# Fitting an antibody to an HxlR-type helix-turn-helix protein

The surface this antibody covers is mostly helical, with charged side chains set among nonpolar ones. It belongs to a bacterial HTH hxlR-type domain-containing protein. Every structure and outcome here is a computed prediction, untested at the bench.

The target: MEVMGGKWKSCIIQELSLGAKRPSELHRLFEEASPRVINQQLKELEMHGIVKKKIFSELPPHSEYSITETGKSLLPIIEQLEEWGDHFRPTMKKLLDMEDEIQS

The starting antibody Fv: VH: EVQLQQSGAELVRPGALVKLSCKASGFSISRYYIHWVKQRPEQGLELIGWIRPQYGTIIYDPKFQDKASITADTSSNTAYLQLSSLTSEDTAVYYCARLRNVGNAYWGQGTTLTVSS VL: DIKMTQSPSSMSASLGESVTITCKASRDIIKFVSWYQQKPWKSPKTLIYYSNKLADGVPSRFSGSGSGQDYSLTISSLESDDTATYYCLQSYDSIATFGSGTKLELK

The two are predicted to dock like this:
């Protein structure tokens, strides 16, 4: 689904549920992703009403993203998907370990 | 099966420091919020704070900010709660838990801490 | 911080009766409420999550309801094993807060 598309959207939603963050804070948390990818996914989440951006007129100017109530409503869904993935991971590891033993 | 196994009971003196442990099995603590909860005798449950090791995120309830230090060691799959400057008000059972918005929560068995002179 | 006002603080009821425990949040928490049962000397156990969803392995005589600021746990057809303390928990905020608890005793 476009709303949940992108590798980092679920992680961003979970972190913003814990409090508003600047894009730079998210960049540090998700070092494996380029800042450009994170910023694009933030923009997509904002366009879908999942997060909102606040621009502060301080010097230097900065912005913060926060989760909306719509965005928080996605958390139960995200948590179910994570639990399913964790359930499947041991099964996949067992299969891969068996494959290695046969080839050796 | 998901399981949280906590360290044994502690009897300590006022002013001391103690470190409690919570070892997980059946899942990796890296991707979960591990919570610490305090329960004084005949009292309710209080959140101390939690850690999500994957992102290095640690949150404390403000009233525990200067009392507690939460850490985790993902290589041993263990979370820790350190309590400092102990007083009789710190006498309680301390739980670790994996709390989520969906599904069952998983709780450790609790560690009894007694602060006595 | 979000305050969870739980009532009553204690209650007595007879086997087979139904009881309802309430929690009122200081703000709309959009169903981010779970309910826990705790027996003496034991860890809490999940009964209900996301306001009204039954946790795995919990009898259907436990039910939850509510939205906005007002939430409740109902226990129907009470059994002696239901003697326990019950807590609500809000998980809407990063600092989750428990209700003060309700001690339930069977007559």

Residues are numbered sequentially along each chain. Antibody residues are marked heavy or light, and unmarked ones belong to the target. Each trial makes a pair of swaps in the incumbent, the best design so far. The first incumbent is the starting antibody, which cannot be placed on the target with confidence.

## Around the binding loops

In trial 1, heavy R31E and heavy Y32W are predicted to compromise affinity. They reverse a charge and enlarge a ring in CDR-H1, but neither design has a reliable pose, so contacts cannot explain the drop.

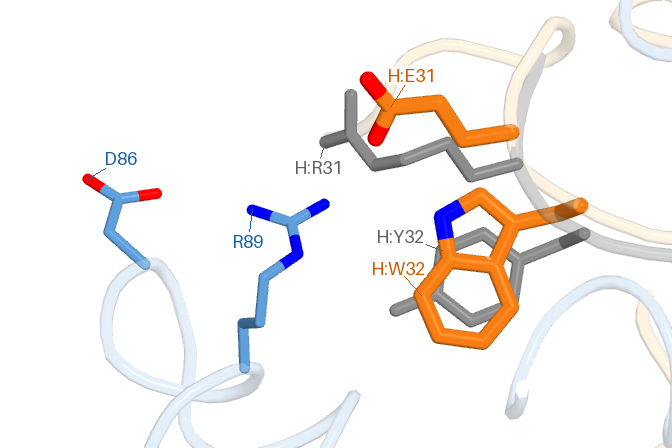
Heavy R31E and Y32W with target D86 and R89, showing old side chains in gray, new ones in orange and target residues in blue. Throughout, dashed lines are the polar contacts of just the one model drawn; the discussion ignores those that don't recur across predictions.

With light R27H and light S94P, the trial 2 binder is expected to underperform the incumbent. CDR-L1 gives up a positive charge and CDR-L3 takes on a rigid proline, while the antibody's placement stays uncertain.

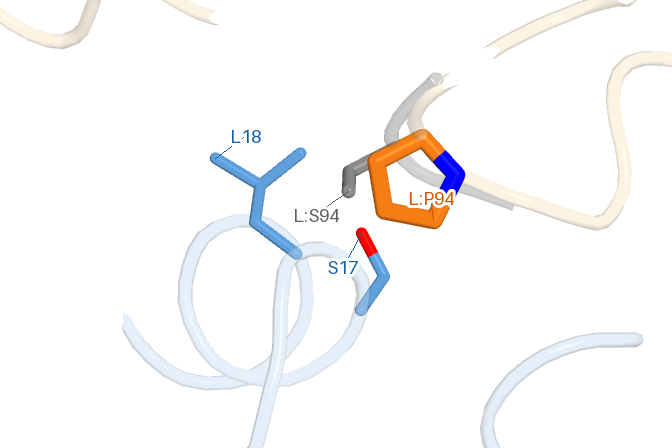
Light S94P with target S17 and L18.

Under heavy Y55N and light F32L, in trial 3, modelled binding is worse. CDR-H2 and CDR-L1 each lose an aromatic ring, and perhaps useful packing surface, though there is no dependable complex to confirm this.

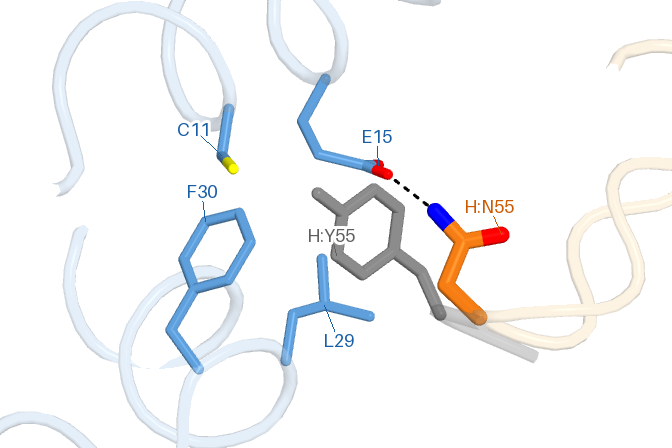
Heavy Y55N with target C11, E15, L29 and F30.

Trial 4's heavy N101Q and light D28S amount to a roughly neutral change in predicted affinity. A longer amide in CDR-H3 and the removal of an acid from CDR-L1 leave the pose unresolved, and neither swap is kept.

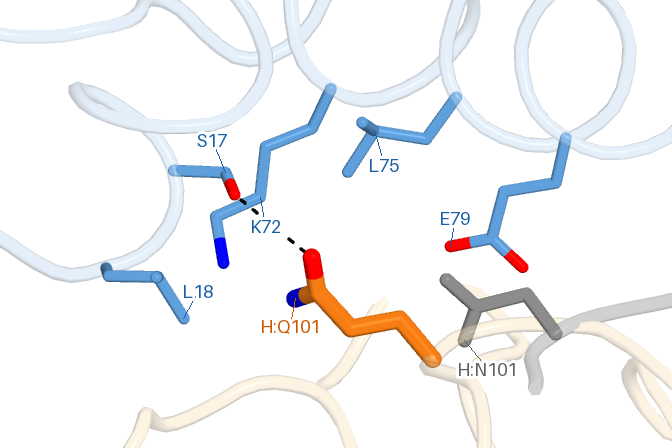
Heavy N101Q with target S17, L18, K72, L75 and E79.

For heavy Y33F and light S94Y, in trial 5, the computed change in binding is a decrease. CDR-H1 loses a hydroxyl and CDR-L3 gains a bulky ring, again without trustworthy contacts to interpret.

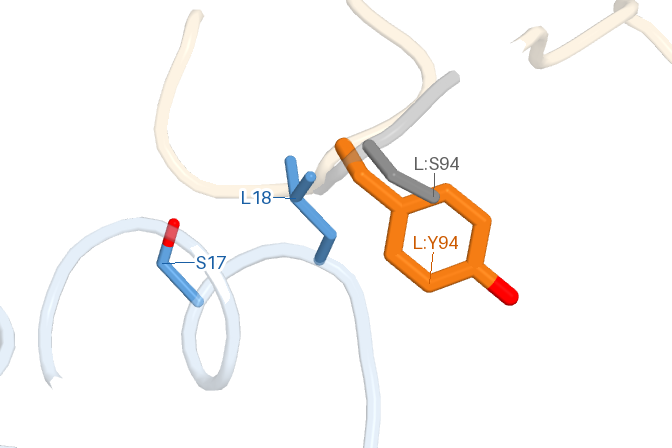
Light S94Y with target S17 and L18.

## The heavy and light chains along the acidic helix

In trial 6, heavy Y32F and heavy V102R lower predicted affinity. An arginine in CDR-H3 might seem suited to an acid-rich target, but paired with this hydroxyl removal in CDR-H1 it produces no clear binding mode.

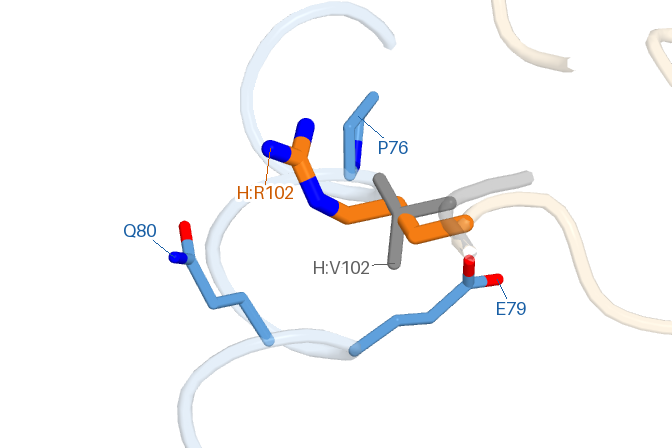
Heavy V102R with target P76, E79 and Q80.

With heavy Y33H and heavy V102T, the trial 7 binder is expected to outbind the incumbent by a wide margin. A credible pose now appears. Heavy H33 rests against L18, while heavy T102 sits on P76 and hydrogen bonds to E79 through both backbone and side chain.

Threonine has nearly valine's shape, with a hydroxyl replacing a methyl, which plausibly suits a spot where a proline ring lies near a carboxylate. The smaller ring at heavy 33 may matter too, so the credit is shared. Both swaps carry forward.

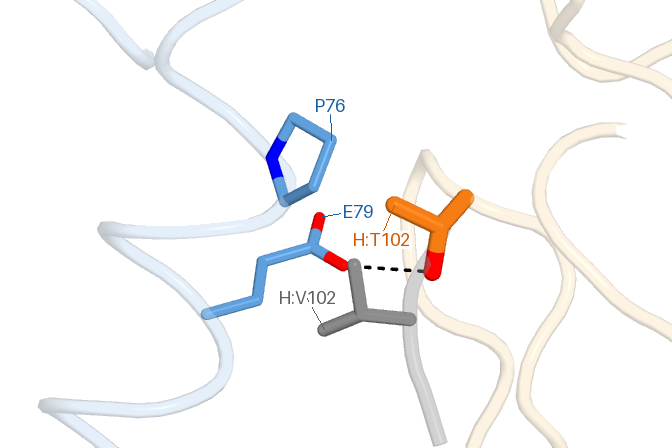
Heavy V102T with target P76 and E79, the old binder laid onto the new pose.

Under heavy Y32W and light Y49H, in trial 8, predicted binding is worse. The tryptophan keeps tyrosine's hydrogen bond to D86 and adds packing against E83, while light 49, in the framework, loses a glancing contact with Q80. These small changes do not explain the decline.

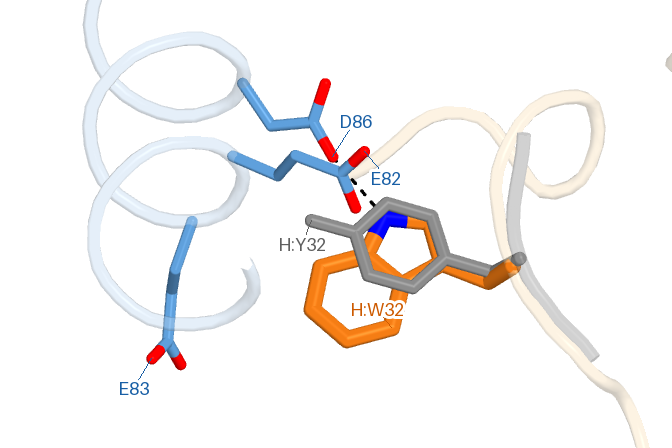
Heavy Y32W with target E82, E83 and D86.

Trial 9's heavy R98K and heavy T102Y are an affinity-reducing change in the modelled complex. Lysine keeps the charge at heavy 98 but loses arginine's salt bridge to E83, perhaps for lack of reach. The tyrosine retains P76 and the backbone bond to E79, but its side chain turns to Q80. Elsewhere, heavy R52 trades a salt bridge with E15 for a hydrogen bond to Q14. Added packing apparently fails to repay the lost charge pairs.

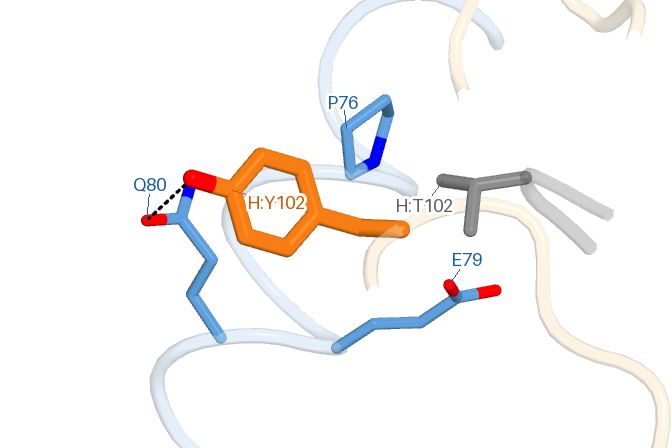
Heavy T102Y with target P76, E79 and Q80, the old binder laid onto the new pose.

For heavy R98N and light I30H, in trial 10, the computed change in binding is a large decrease. In the incumbent, heavy R98 pairs with E83 and light I30 lies against E69 and K72. With a short neutral amide and a polar ring in their places, the pose is no longer reliable. Either loss could be responsible.

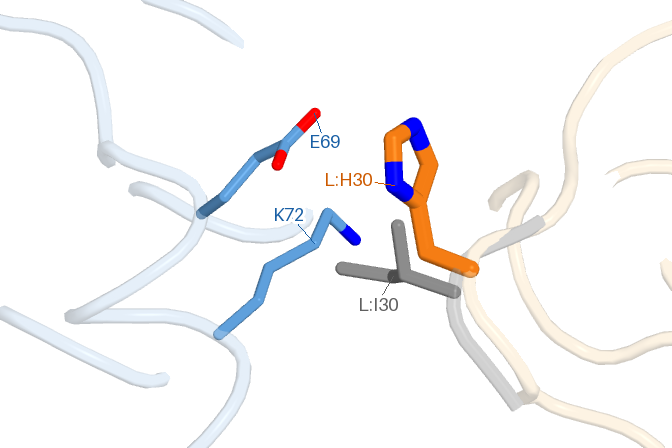
Light I30H with target E69 and K72, the variant laid onto the earlier design's pose.

In trial 11, heavy Y32K and heavy T102S weaken predicted affinity. Lysine turns the hydrogen bond to D86 into a salt bridge, serine preserves the contacts with P76 and E79, and light F32 gains packing on P76. The contacts offer no clear cause, though losing a ring and a methyl may loosen the fit.

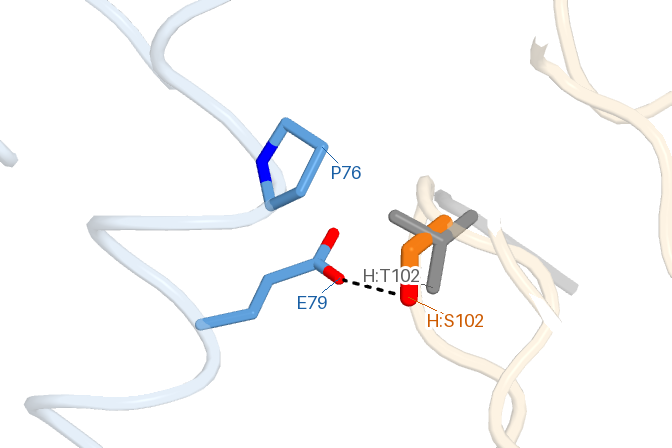
Heavy T102S with target P76 and E79.

With heavy R100Y and light S94L, the trial 12 binder is expected to fall far short of the incumbent. Heavy R100 lies along E79 and forms salt bridges with E82 and E83, whereas light S94 only grazes L18. The variant has no dependable pose. Taking the positive charge out of this acidic cluster is the likelier cause, although the leucine may contribute.

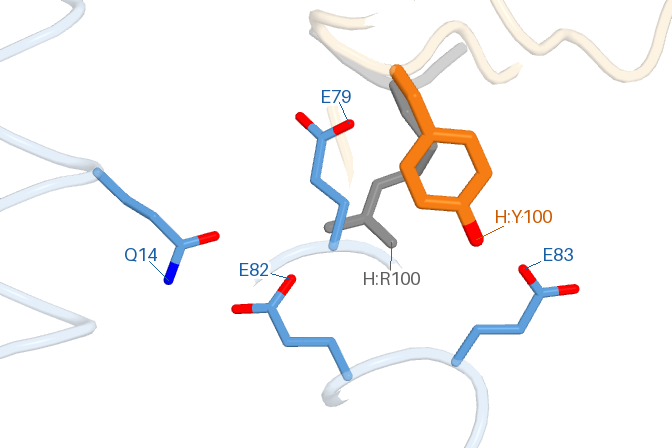
Heavy R100Y with target Q14, E79, E82 and E83.

## The patch around E15 and L18

Under heavy Y55I and heavy N104Y, in trial 13, modelled binding is worse. Heavy Y55 spreads across E15, L29 and F30, but isoleucine reaches only L29. Heavy 104 loses its faint touch on E83, and heavy R100 loses its salt bridge to the same acid. New CDR-H3 contacts with S17 and E79 seem too little to compensate.

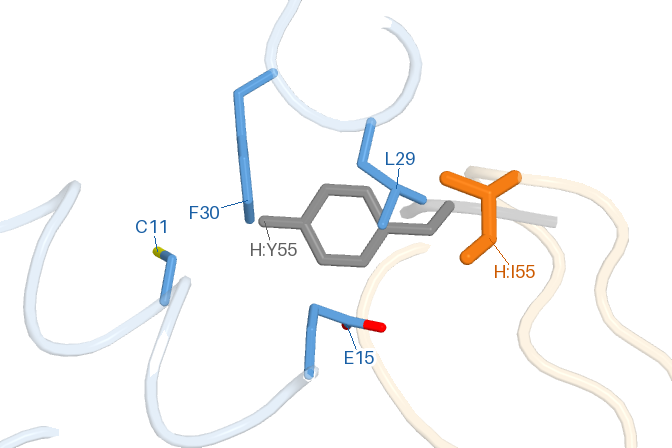
Heavy Y55I with target C11, E15, L29 and F30.

Trial 14's heavy Y55R and heavy T57N are predicted to be an affinity-enhancing change. Arginine still lies against E15 and F30, exchanges L29 for C11, and adds a salt bridge to E15. Where threonine made no lasting contact, heavy N57 hydrogen bonds to E15 and leans on L18. Together they appear to give E15 polar partners while keeping nearby nonpolar surface covered. Both join the incumbent.

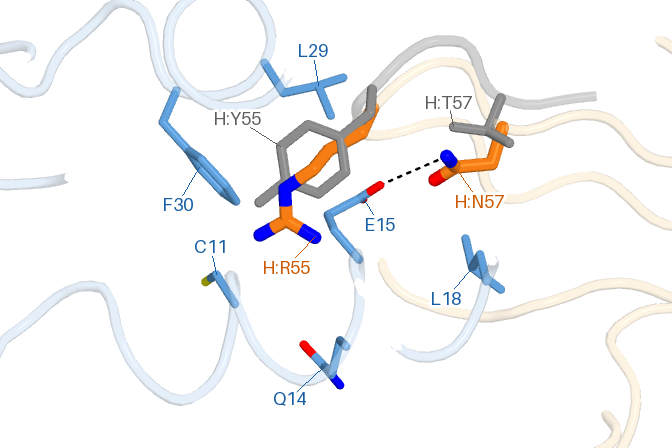
Heavy Y55R and T57N with target C11, Q14, E15, L18, L29 and F30.

For light I29L and light S94A, in trial 15, the computed change in binding is an increase. Light S94 has no stable contact in this incumbent, while alanine settles against L18, a sensible match of methyl and leucine. Light 29 stays off the target before and after, though it could influence the shape of CDR-L1. Both swaps are kept.

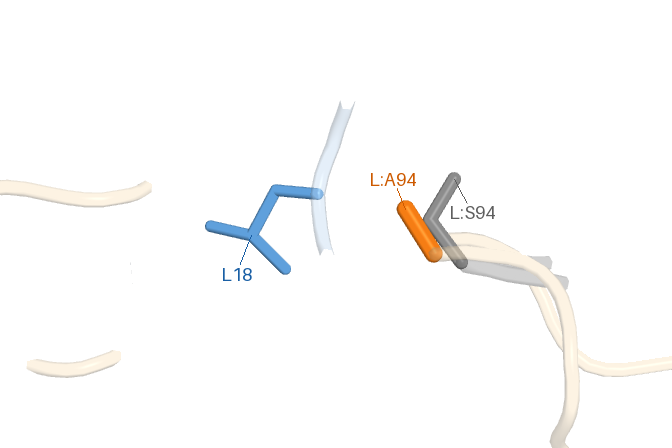
Light S94A with target L18.

In trial 16, heavy N57Y and light Y50F compromise predicted affinity. Heavy Y57 keeps the E15 hydrogen bond and L18 contact and adds packing on E15, while light F50 in CDR-L2 still covers P76. The cost may lie elsewhere: heavy R55 leaves Q14 for L29, and heavy R31 loses its salt bridge with D86.

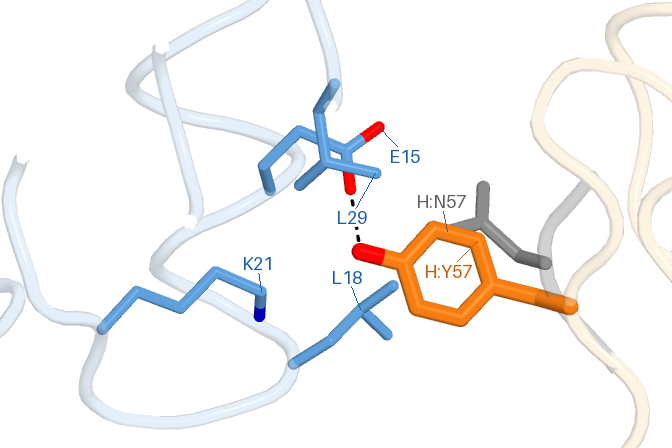
Heavy N57Y with target E15, L18, K21 and L29.

## The edge around K72 and L75

With light D28K and light F32N, the trial 17 binder is expected to trail the incumbent. Lysine removes an awkward pairing of like charges with E69 but finds no steady partner. Light F32 lies against K72 and L75, whereas asparagine hydrogen bonds to K72 and lets go of L75. The heavy R55 bond to Q14 and heavy N57 bond to E15 also vanish. These losses may outweigh the charge relief.

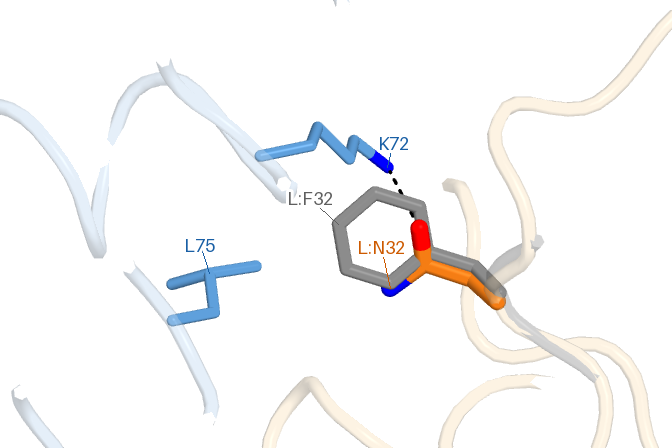
Light F32N with target K72 and L75, the old binder laid onto the new pose.

Under heavy N101R and light N52D, in trial 18, predicted binding is essentially unaffected. Arginine keeps the backbone bond to E79 but gives up asparagine's side-chain bond there and its contact with L75. It gains hydrogen bonds to S17 while approaching the similarly charged K72, so gains and losses may cancel. Light 52 has no lasting contact either way, and the incumbent stays.

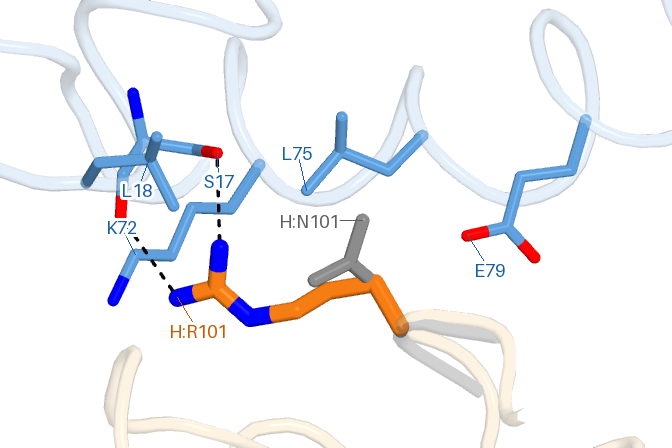
Heavy N101R with target S17, L18, K72, L75 and E79.

## The whole interface

The best design comes from trial 15 and carries heavy Y33H, Y55R, T57N and V102T with light I29L and S94A. It is predicted to bind far better than the start, with moderate confidence in its interface.

Its sequence: VH: EVQLQQSGAELVRPGALVKLSCKASGFSISRYHIHWVKQRPEQGLELIGWIRPQRGNIIYDPKFQDKASITADTSSNTAYLQLSSLTSEDTAVYYCARLRNTGNAYWGQGTTLTVSS VL: DIKMTQSPSSMSASLGESVTITCKASRDLIKFVSWYQQKPWKSPKTLIYYSNKLADGVPSRFSGSGSGQDYSLTISSLESDDTATYYCLQSYDAIATFGSGTKLELK

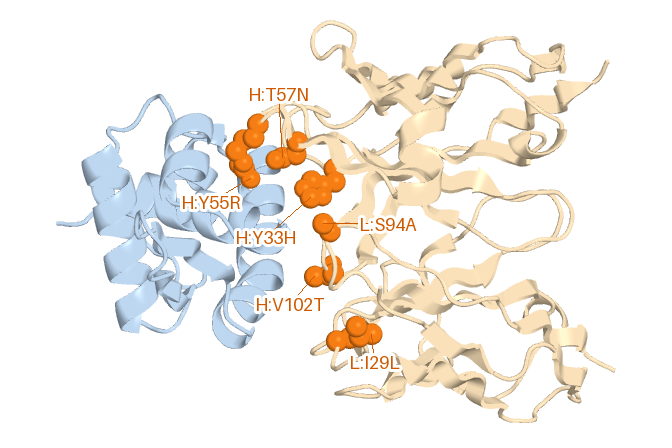
The final complex, with the target pale blue, the binder pale orange and side chains that differ from the start as orange spheres.

Above all, the predictions favor arginines facing this target's acids. Heavy R100 engages E79, E82 and E83, supported by heavy R98 at E83, heavy R52 at E82 and heavy R31 at D86. On the neighboring patch, heavy R55 pairs with E15. Neutral hydrogen bond donors complete the network, with heavy Y32 at D86, heavy N57 at E15 and heavy N101 at E79.

Between the charges, they favor compact side chains: threonine at heavy 102 against P76, introduced alongside histidine at heavy 33, and alanine at light 94 against L18. In the final model that threonine keeps its packing but no longer bonds to E79. Nonpolar light I30 and light F32 cover the edge around K72.

The predictions argue against replacing heavy R98 or R100, putting bulky residues at heavy 102 or light 94, and giving up the tyrosine at heavy 32 or the ring at light 32. Each warning rests on paired swaps, but the steepest predicted losses both involve taking a CDR-H3 arginine away from the acidic helix.